Student: How does this starting minibinder sit on its target, a sugar kinase from Salmonella enterica?

Target: MPYARRLAFVKENGGTISFDPNIRKEMLKIREMSQAFEYILDYTDFFLPSDGELDYFGLSKSRDEEKIVARLHKRGIAHVIIKRGARGASYYSKDEQHHVAGYPVKVVDPTGAGDCFGATFVSLFLAGYSVPDALAHANAAGSLAISARGPMEGTSTLAQIKELMRQQN

Starting binder: MEYVPDPDAEGRVYFNFQLISKNGTSYMTVVADPKEKKAKYFFPPDKTNSEENKKELEKLAEKVISLFE

Computed backbone of the complex, before any changes:
């Protein structure tokens, strides 16, 4: 039970691990990179790849997103969130899926958008928000991050996120 | 509308982690260099992190880095 032991360690400390890979596919051909990636996935509760990264994880034989996600679930990753940039985002668990549209914002600096998205989604999900609500808030947070300058300038409060969602609805 | 990957043209890979616990939310990045087969980690300087969460994230980082040794 190697995976159960590692997950139990994190959960015993009350933590939830969110992993955003940000990896180019050619890097997974390098043994040490592939080993690190596989190790991290075994401890990941929330896996947040970008749309373009998803093909790296589903094997070259299939490009069907649902089949790739199903393989991730079989290895124990309960929550998969695919970031699609301007096309929004998609959430998958074993029993449900949800999709939200993107927010039209002016792109200034895309750096850090994934961090804002992940922080917002996982925090709200664990706080009891429904998946559609948490996903919509996270998508708004990522959109606010790309409309700001510099990696840390795009950090958003919940109030700023809710205001963006209100303006677009 | 443009999806832009992380800004490292040197071929280094950034593994970004978020730990959420009773001590708040903390962030850590592992930077892996496939050419030199080395890795290191850092806590983003613009993010507030609890010392308890940092200790837990360091355990994860040290394990990941050991795979490059």
């Amino acid at each position: 039970m190697p995976y159960a032991r590692r997950l139990a360690f994190v959960k015993e400390n009350g933590g939830t691990i969110s992993f955003d890979p940000n990896i180019r596919k050619e890097m997974l051909k390098i043994r040490e990179m592939s080993q690190a990636f596989e190790y991290i996935l075994d401890y990941t509760d929330f896996f947040l790849p970008s749309d373009g990264e998803l093909d790296y994880f589903g094997l070259s034989k299939s490009r069907d997103e649902e089949k790739i996600v199903a393989r991730l679930h079989k290895r124990g990753i309960a929550h998969v969130i695919i970031k699609r940039g301007a096309r929004g985002a998609s959430y998958y668990s074993k029993d449900e899926q949800h999709h939200v549209a993107g927010y039209p914002v002016k792109v200034v600096d895309p750096t850090g958008a994934g961090d804002c998205f992940g922080a917002t989604f996982v925090s709200l999900f664990l706080a009891g928000y429904s998946v559609p609500d948490a996903l919509a808030h996270a998508n708004a947070a990522g959109s606010l991050a790309i409309s700001a300058r510099g990696p840390m300038e795009g950090t958003s409060t919940l109030a700023q996120i809710k205001e963006l969602m209100r303006q677009q609805n | 509308m443009e999806y832009v990957p992380d800004p490292d043209a040197e071929g280094r890979v950034y593994f970004n982690f978020q730990l959420i616990s009773k001590n708040g939310t903390s962030y850590m990045t592992v930077v892996a260099d496939p050419k030199e087969k080395k890795a290191k980690y850092f806590f983003p300087p613009d993010k507030t992190n609890s010392e308890e969460n940092k200790k837990e994230l360091e355990k994860l980082a040290e394990k990941v880095i050991s795979l490059f040794e």

Tutor: Its first strand pairs, backbone to backbone, with the target strand running from Thr16 to Asp20. Binder Phe15 and Phe17 rest against target Phe19 and Ile40, while the binder's helix covers target Ala36 and Tyr39. All structures and binding outcomes here are computed, not measured.

Student: With lysine in place of binder Phe68, is the predicted binding stronger or weaker?

Tutor: Weaker. The ring lay against target Glu32, Met33 and Ala36, and with lysine no reliable pose emerges. That largely nonpolar patch probably suits a ring better than a charge.

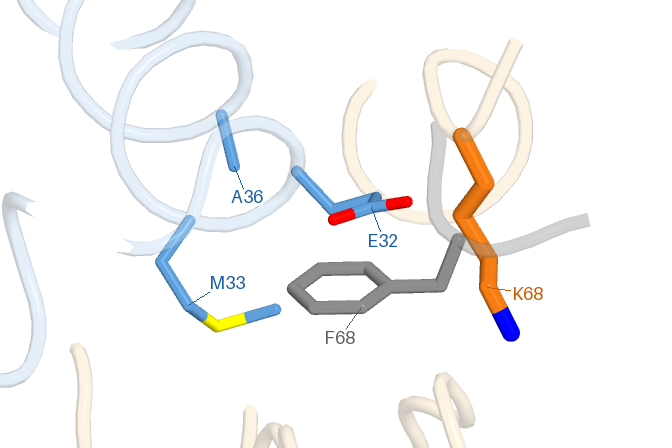
Lysine in place of Phe68 by target Glu32, Met33 and Ala36, with the old side chain gray, the new one orange and the target blue. Only one of the repeated predictions is pictured each time, with dashes for its possible hydrogen bonds; only those that persist from model to model count as bonds in the text.

Student: How do methionine in place of Gln18 and arginine in place of Lys47 change affinity?

Tutor: They probably leave it unchanged. Methionine keeps the backbone hydrogen bond to target Ser18 and adds contact with Gly118, Ala119 and Val122, while arginine only grazes target Asp115. The start remains the baseline.

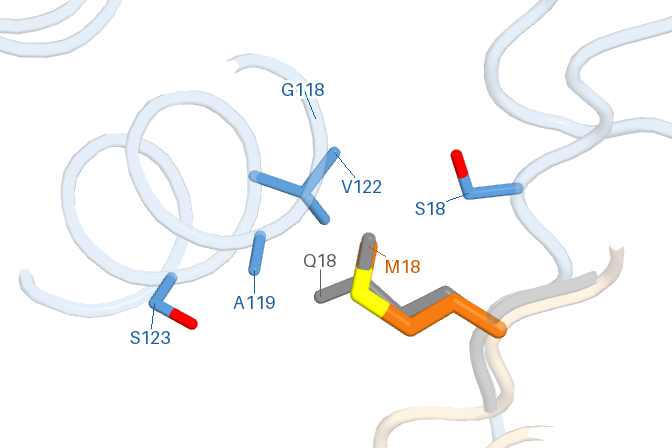
Methionine in place of Gln18, near target Ser18, Ala119 and Val122.

Student: Will arginine in place of Ile20 and tryptophan in place of Tyr27 let the binder engage more strongly?

Tutor: No, about as strongly, by prediction. Arginine preserves the backbone bond to target Thr16 and the contact with Leu126, trading Val122 for Ser123. Tryptophan merely brushes target Ala119, where tyrosine packed.

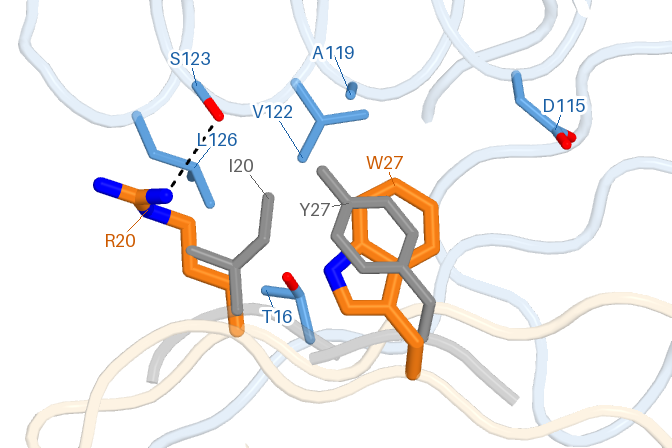
Arginine in place of Ile20 and tryptophan in place of Tyr27, near target Thr16, Ala119 and Leu126.

Student: Do glutamine in place of Arg12 and valine in place of Ile20 make a stronger binder or a weaker one?

Tutor: A stronger one in the model, and this becomes the baseline. Neither residue at position 12 touches the target steadily. The smaller valine holds on to target Thr16 and Leu126 but gives up Val122, so the contacts don't explain the gain.

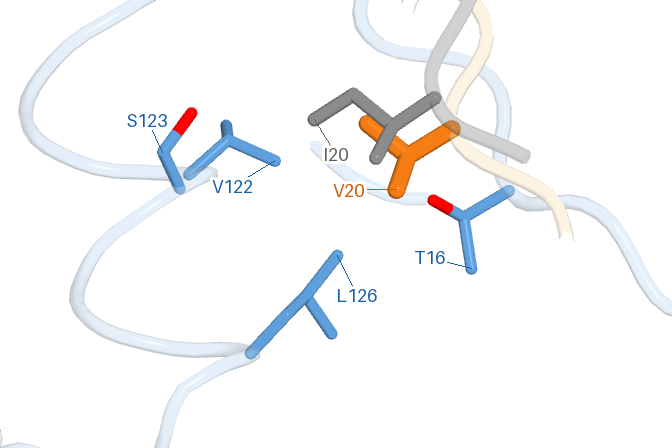
Valine in place of Ile20, near target Thr16, Val122 and Leu126.

Student: What does tyrosine in place of Gly11 do to affinity?

Tutor: It probably raises it greatly, so it carries forward too. Glycine skimmed target Met27, and tyrosine makes no lasting contact. But the pose shifts, and binder Gln12 now forms a backbone hydrogen bond with target Arg24 and nestles against Arg24 and Met27. Replacing flexible glycine may steady the loop and extend the strand pairing.

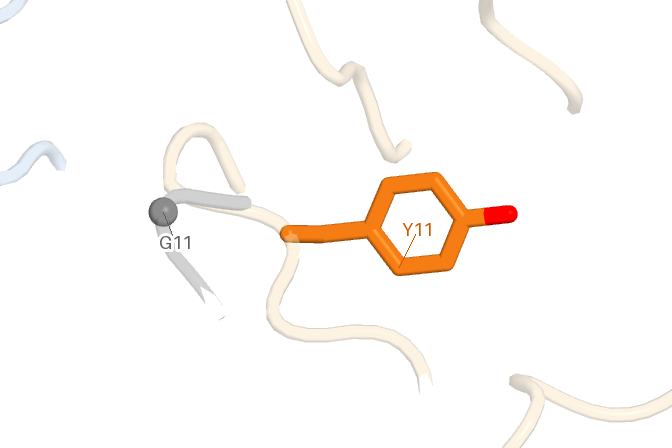
Tyrosine in place of Gly11, with the old binder laid onto the new pose.

Student: Will methionine in place of Gln18, with lysine in place of Glu58, strengthen the hold?

Tutor: No, it is predicted to stay about the same. Glutamine already reaches target Val122 here, and methionine adds packing on Ser18 and Ala119 to no evident benefit. Position 58 stays clear of the target either way.

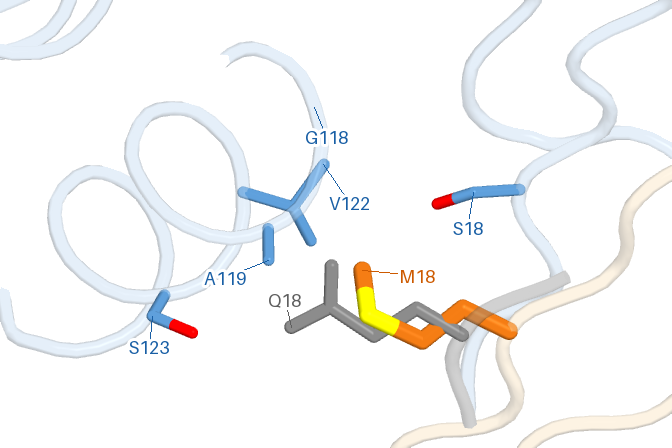
Methionine in place of Gln18, beside target Ser18, Ala119 and Val122.

Student: Is the binder stronger or weaker with tyrosine in place of Pro34?

Tutor: Far weaker, the model says. Tyrosine meets target Met27 and Ile30 as proline did, but the pose moves and binder Gln12 loses Arg24 and Met27. Proline's compact, rigid ring may help both binder residues fit there.

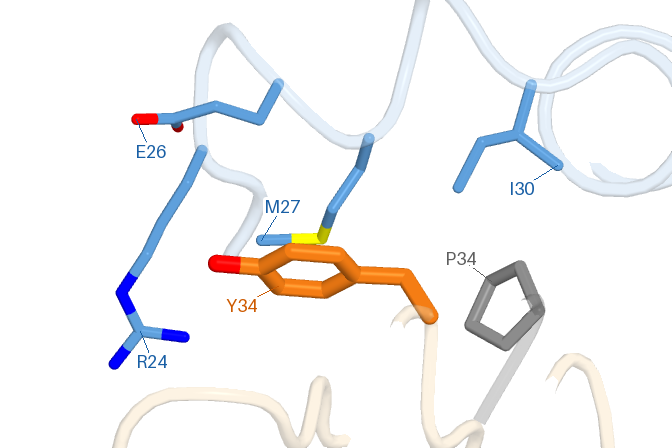
Tyrosine in place of Pro34, near target Arg24, Met27 and Ile30.

Student: How does affinity respond to leucine in place of Gln18 and leucine in place of Lys63?

Tutor: It probably falls sharply. Leu18 keeps its bond to target Ser18 and gains Ala119, and Leu63 lies on target Tyr39 as lysine did. Binder Leu60 slips from Tyr39 to Ile17, but such small differences don't clearly explain the drop.

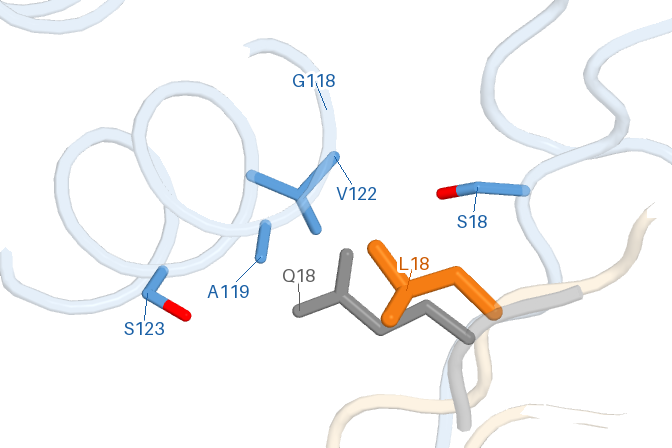
Leucine in place of Gln18, near target Ser18, Ala119 and Val122.

Student: Will isoleucine in place of Pro34 and leucine in place of Glu56 tighten binding?

Tutor: No, it is expected to be much looser. Isoleucine retains target Met27 and Ile30, and leucine adds target Asn13 to glutamate's contact with Phe9. Yet binder Gln12 again comes away from Arg24 and Met27. That fits a role for proline, though Leu56 may contribute.

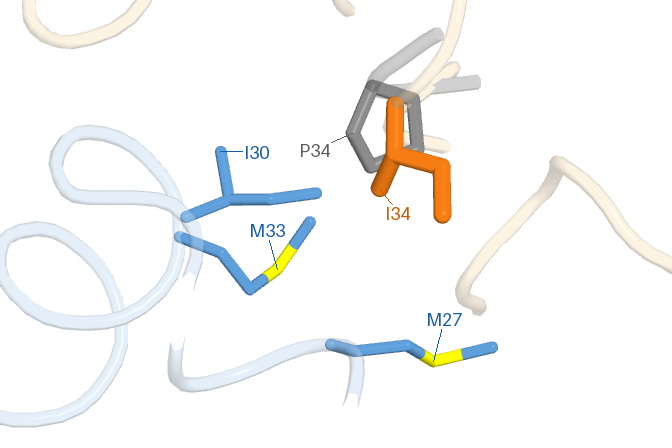
Isoleucine in place of Pro34, near target Met27, Ile30 and Met33.

Student: Which describes phenylalanine in place of both Leu19 and Leu60, stronger or weaker?

Tutor: Much weaker, as modelled. Each ring touches more than its leucine did, with position 19 adding target Thr16 and position 60 adding target Ile40. Binder Gln12, however, loses Arg24 and Met27, perhaps because the extra bulk disturbs the fit.

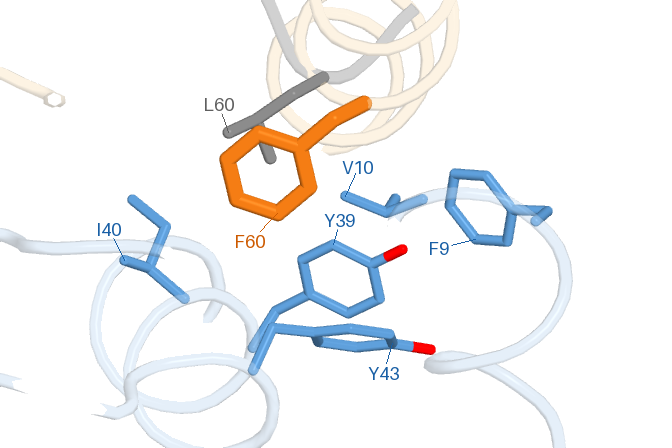
Phenylalanine in place of Leu60, near target Tyr39, Ile40 and Tyr43.

Student: How do methionine in place of Gln18 and phenylalanine in place of Leu57 affect affinity?

Tutor: They probably lower it greatly. Methionine again adds packing on target Ser18 and Ala119, and neither residue at 57 has a stable target contact. Since methionine was tolerated earlier, suspicion falls on Phe57, which might disrupt the binder's own packing.

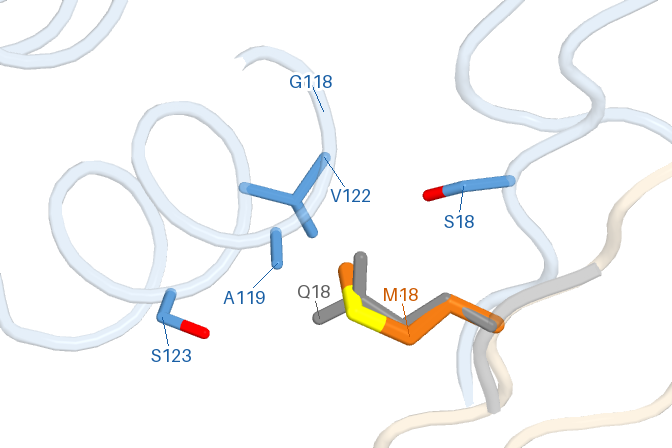
Methionine in place of Gln18, with target Ser18, Gly118 and Val122 nearby.

Student: Will glutamine in place of both Tyr14 and Asn16 give a firmer grip?

Tutor: No, a far weaker one is predicted. Gln16 keeps the backbone bond to target Asp20 and adds a hydrogen bond to Asp115. But position 14 loses its backbone bond to target Asn22, and binder Gln12 releases Arg24 and Met27. That end of the strand pairing seems to peel away.

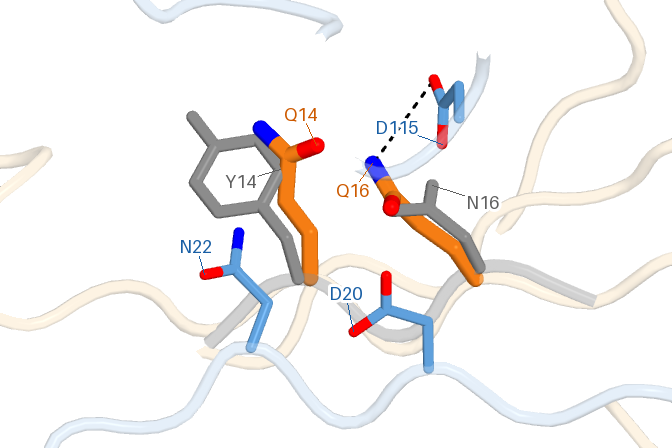
Glutamine in place of Tyr14 and Asn16, near target Asp20, Asn22 and Asp115.

Student: With glutamate in place of Lys59 and isoleucine in place of Leu67, is binding stronger or weaker?

Tutor: Stronger by prediction, making this the baseline. Glutamate rests on target Tyr3, whereas lysine had no steady partner. Isoleucine keeps target Gln35 and Ala36 and adds Glu32, and binder Tyr14 now packs against target Asn22. The helix may sit more snugly, but neither substitution alone can take the credit.

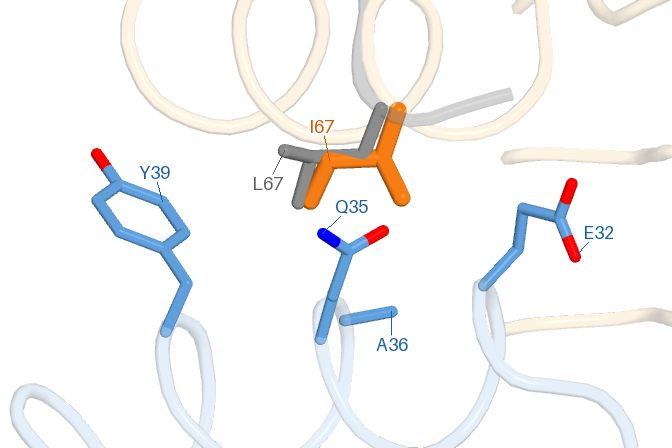
Isoleucine in place of Leu67, near target Glu32, Gln35 and Ala36.

Student: What happens to affinity with proline in place of Glu10 and phenylalanine in place of Tyr27?

Tutor: It probably drops. Proline just grazes target Arg24, which glutamate did not hold, and phenylalanine keeps tyrosine's contact with target Ala119. The pose shifts, though, pulling binder Tyr3 off target Lys83 and Ala113, and binder Pro5 off Asn22. Proline may redirect that N-terminal tail.

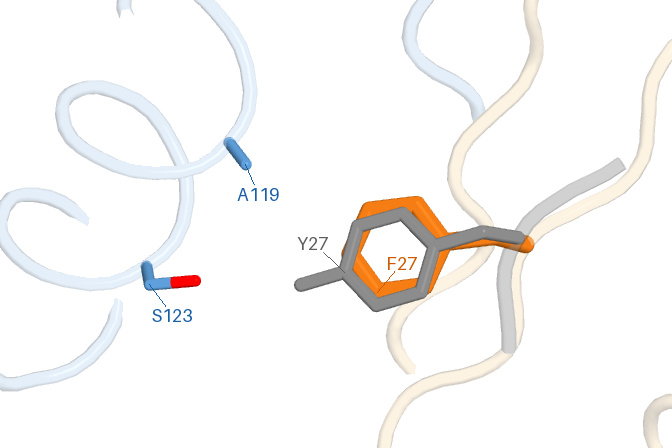
Phenylalanine in place of Tyr27, near target Ala119 and Ser123.

Student: Will methionine in place of Phe17 make the binder engage more strongly?

Tutor: No, less strongly in the model. Methionine still touches target Phe19 and Ile40, but the binder moves and loses the same tail contacts. A rigid aromatic ring probably seats the strand better than a flexible chain does.

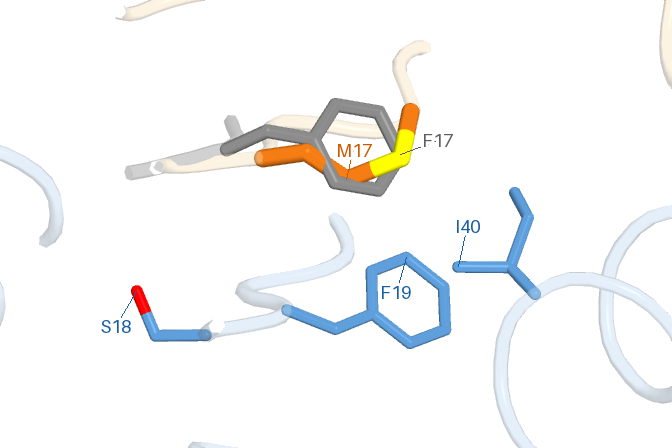
Methionine in place of Phe17, near target Phe19 and Ile40.

Student: Do arginine in place of Gln12 and asparagine in place of Phe15 strengthen or weaken it?

Tutor: They are predicted to weaken it greatly, leaving no dependable pose. Gln12 held target Arg24 and Met27, while Phe15 filled a hydrophobic pocket including target Phe19, Ile23, Phe37 and Ile40. The starting design docked with Arg12, so small, polar asparagine in that pocket is the likelier cause.

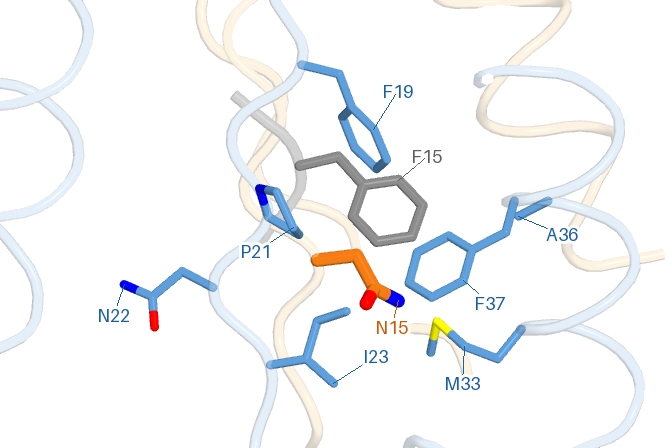
Asparagine in place of Phe15, laid onto the earlier design's pose near target Phe19, Ile23 and Phe37.

Student: How does asparagine in place of Asp8 change affinity?

Tutor: It probably leaves it unchanged. Neither side chain settles on the target. Nearby, binder Asp6 gains a hydrogen bond with target Arg24 while binder Pro5 loses Asn22 and Ile23, perhaps an even trade.

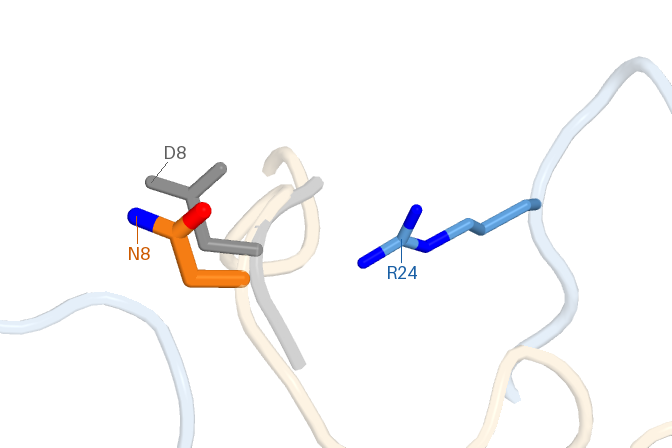
Asparagine in place of Asp8, near target Arg24.

Student: Will arginine in place of Gln18 and histidine in place of Lys35 improve the grip?

Tutor: No, the predicted grip is far weaker. Arginine gives up target Val122 but adds a hydrogen bond to Ser18 and a salt bridge with Asp20, and histidine loses lysine's faint touch on target Met27. The pose shifts and binder Tyr3 and Pro5 lose contacts, which may outweigh the new bonds.

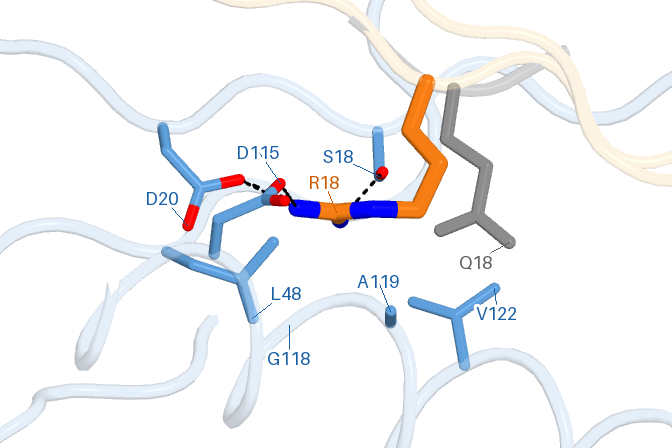
Arginine in place of Gln18, near target Ser18, Asp20 and Val122.

Student: Which design comes out best, and what does this target want?

Tutor: The best carries Tyr11, Gln12, Val20, Glu59 and Ile67, and is predicted to bind far better than the start.

Final binder: MEYVPDPDAEYQVYFNFQLVSKNGTSYMTVVADPKEKKAKYFFPPDKTNSEENKKELEELAEKVISIFE

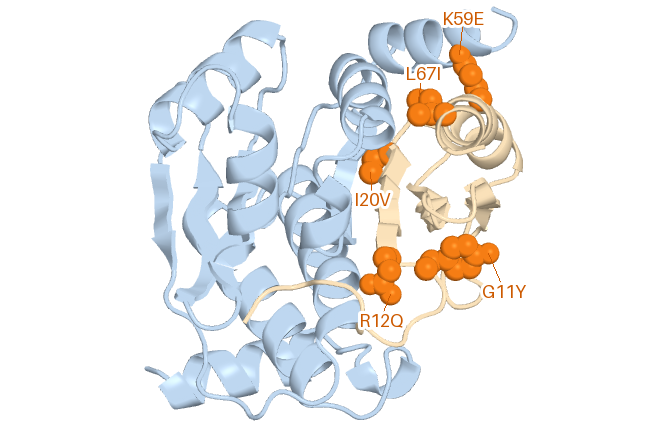
The final complex, with the target pale blue, the binder pale orange and side chains that differ from the start as orange spheres.

Tutor: The predictions favor a long strand pairing, with binder positions 12, 14, 16, 18 and 20 bonded to target Arg24, Asn22, Asp20, Ser18 and Thr16. They favor aromatic rings at binder positions 15 and 17 against the hydrophobic patch around target Phe19 and Ile40, and at 68 against Met33 and Ala36. Tyrosine is preferred to glycine at binder position 11, apparently for shaping the loop, and compact proline suits 34. Glu59 and Ile67 work as a pair on the binder's helix, while binder Tyr3 reaches target Lys83 and Ala113.

The predictions argue against polar replacements for the rings at 15 and 68, and against changes that dislodge binder Gln12 or Tyr3. Extra packing at position 18 brings no modelled gain, and a new contact counts for little when the strand pairing comes undone.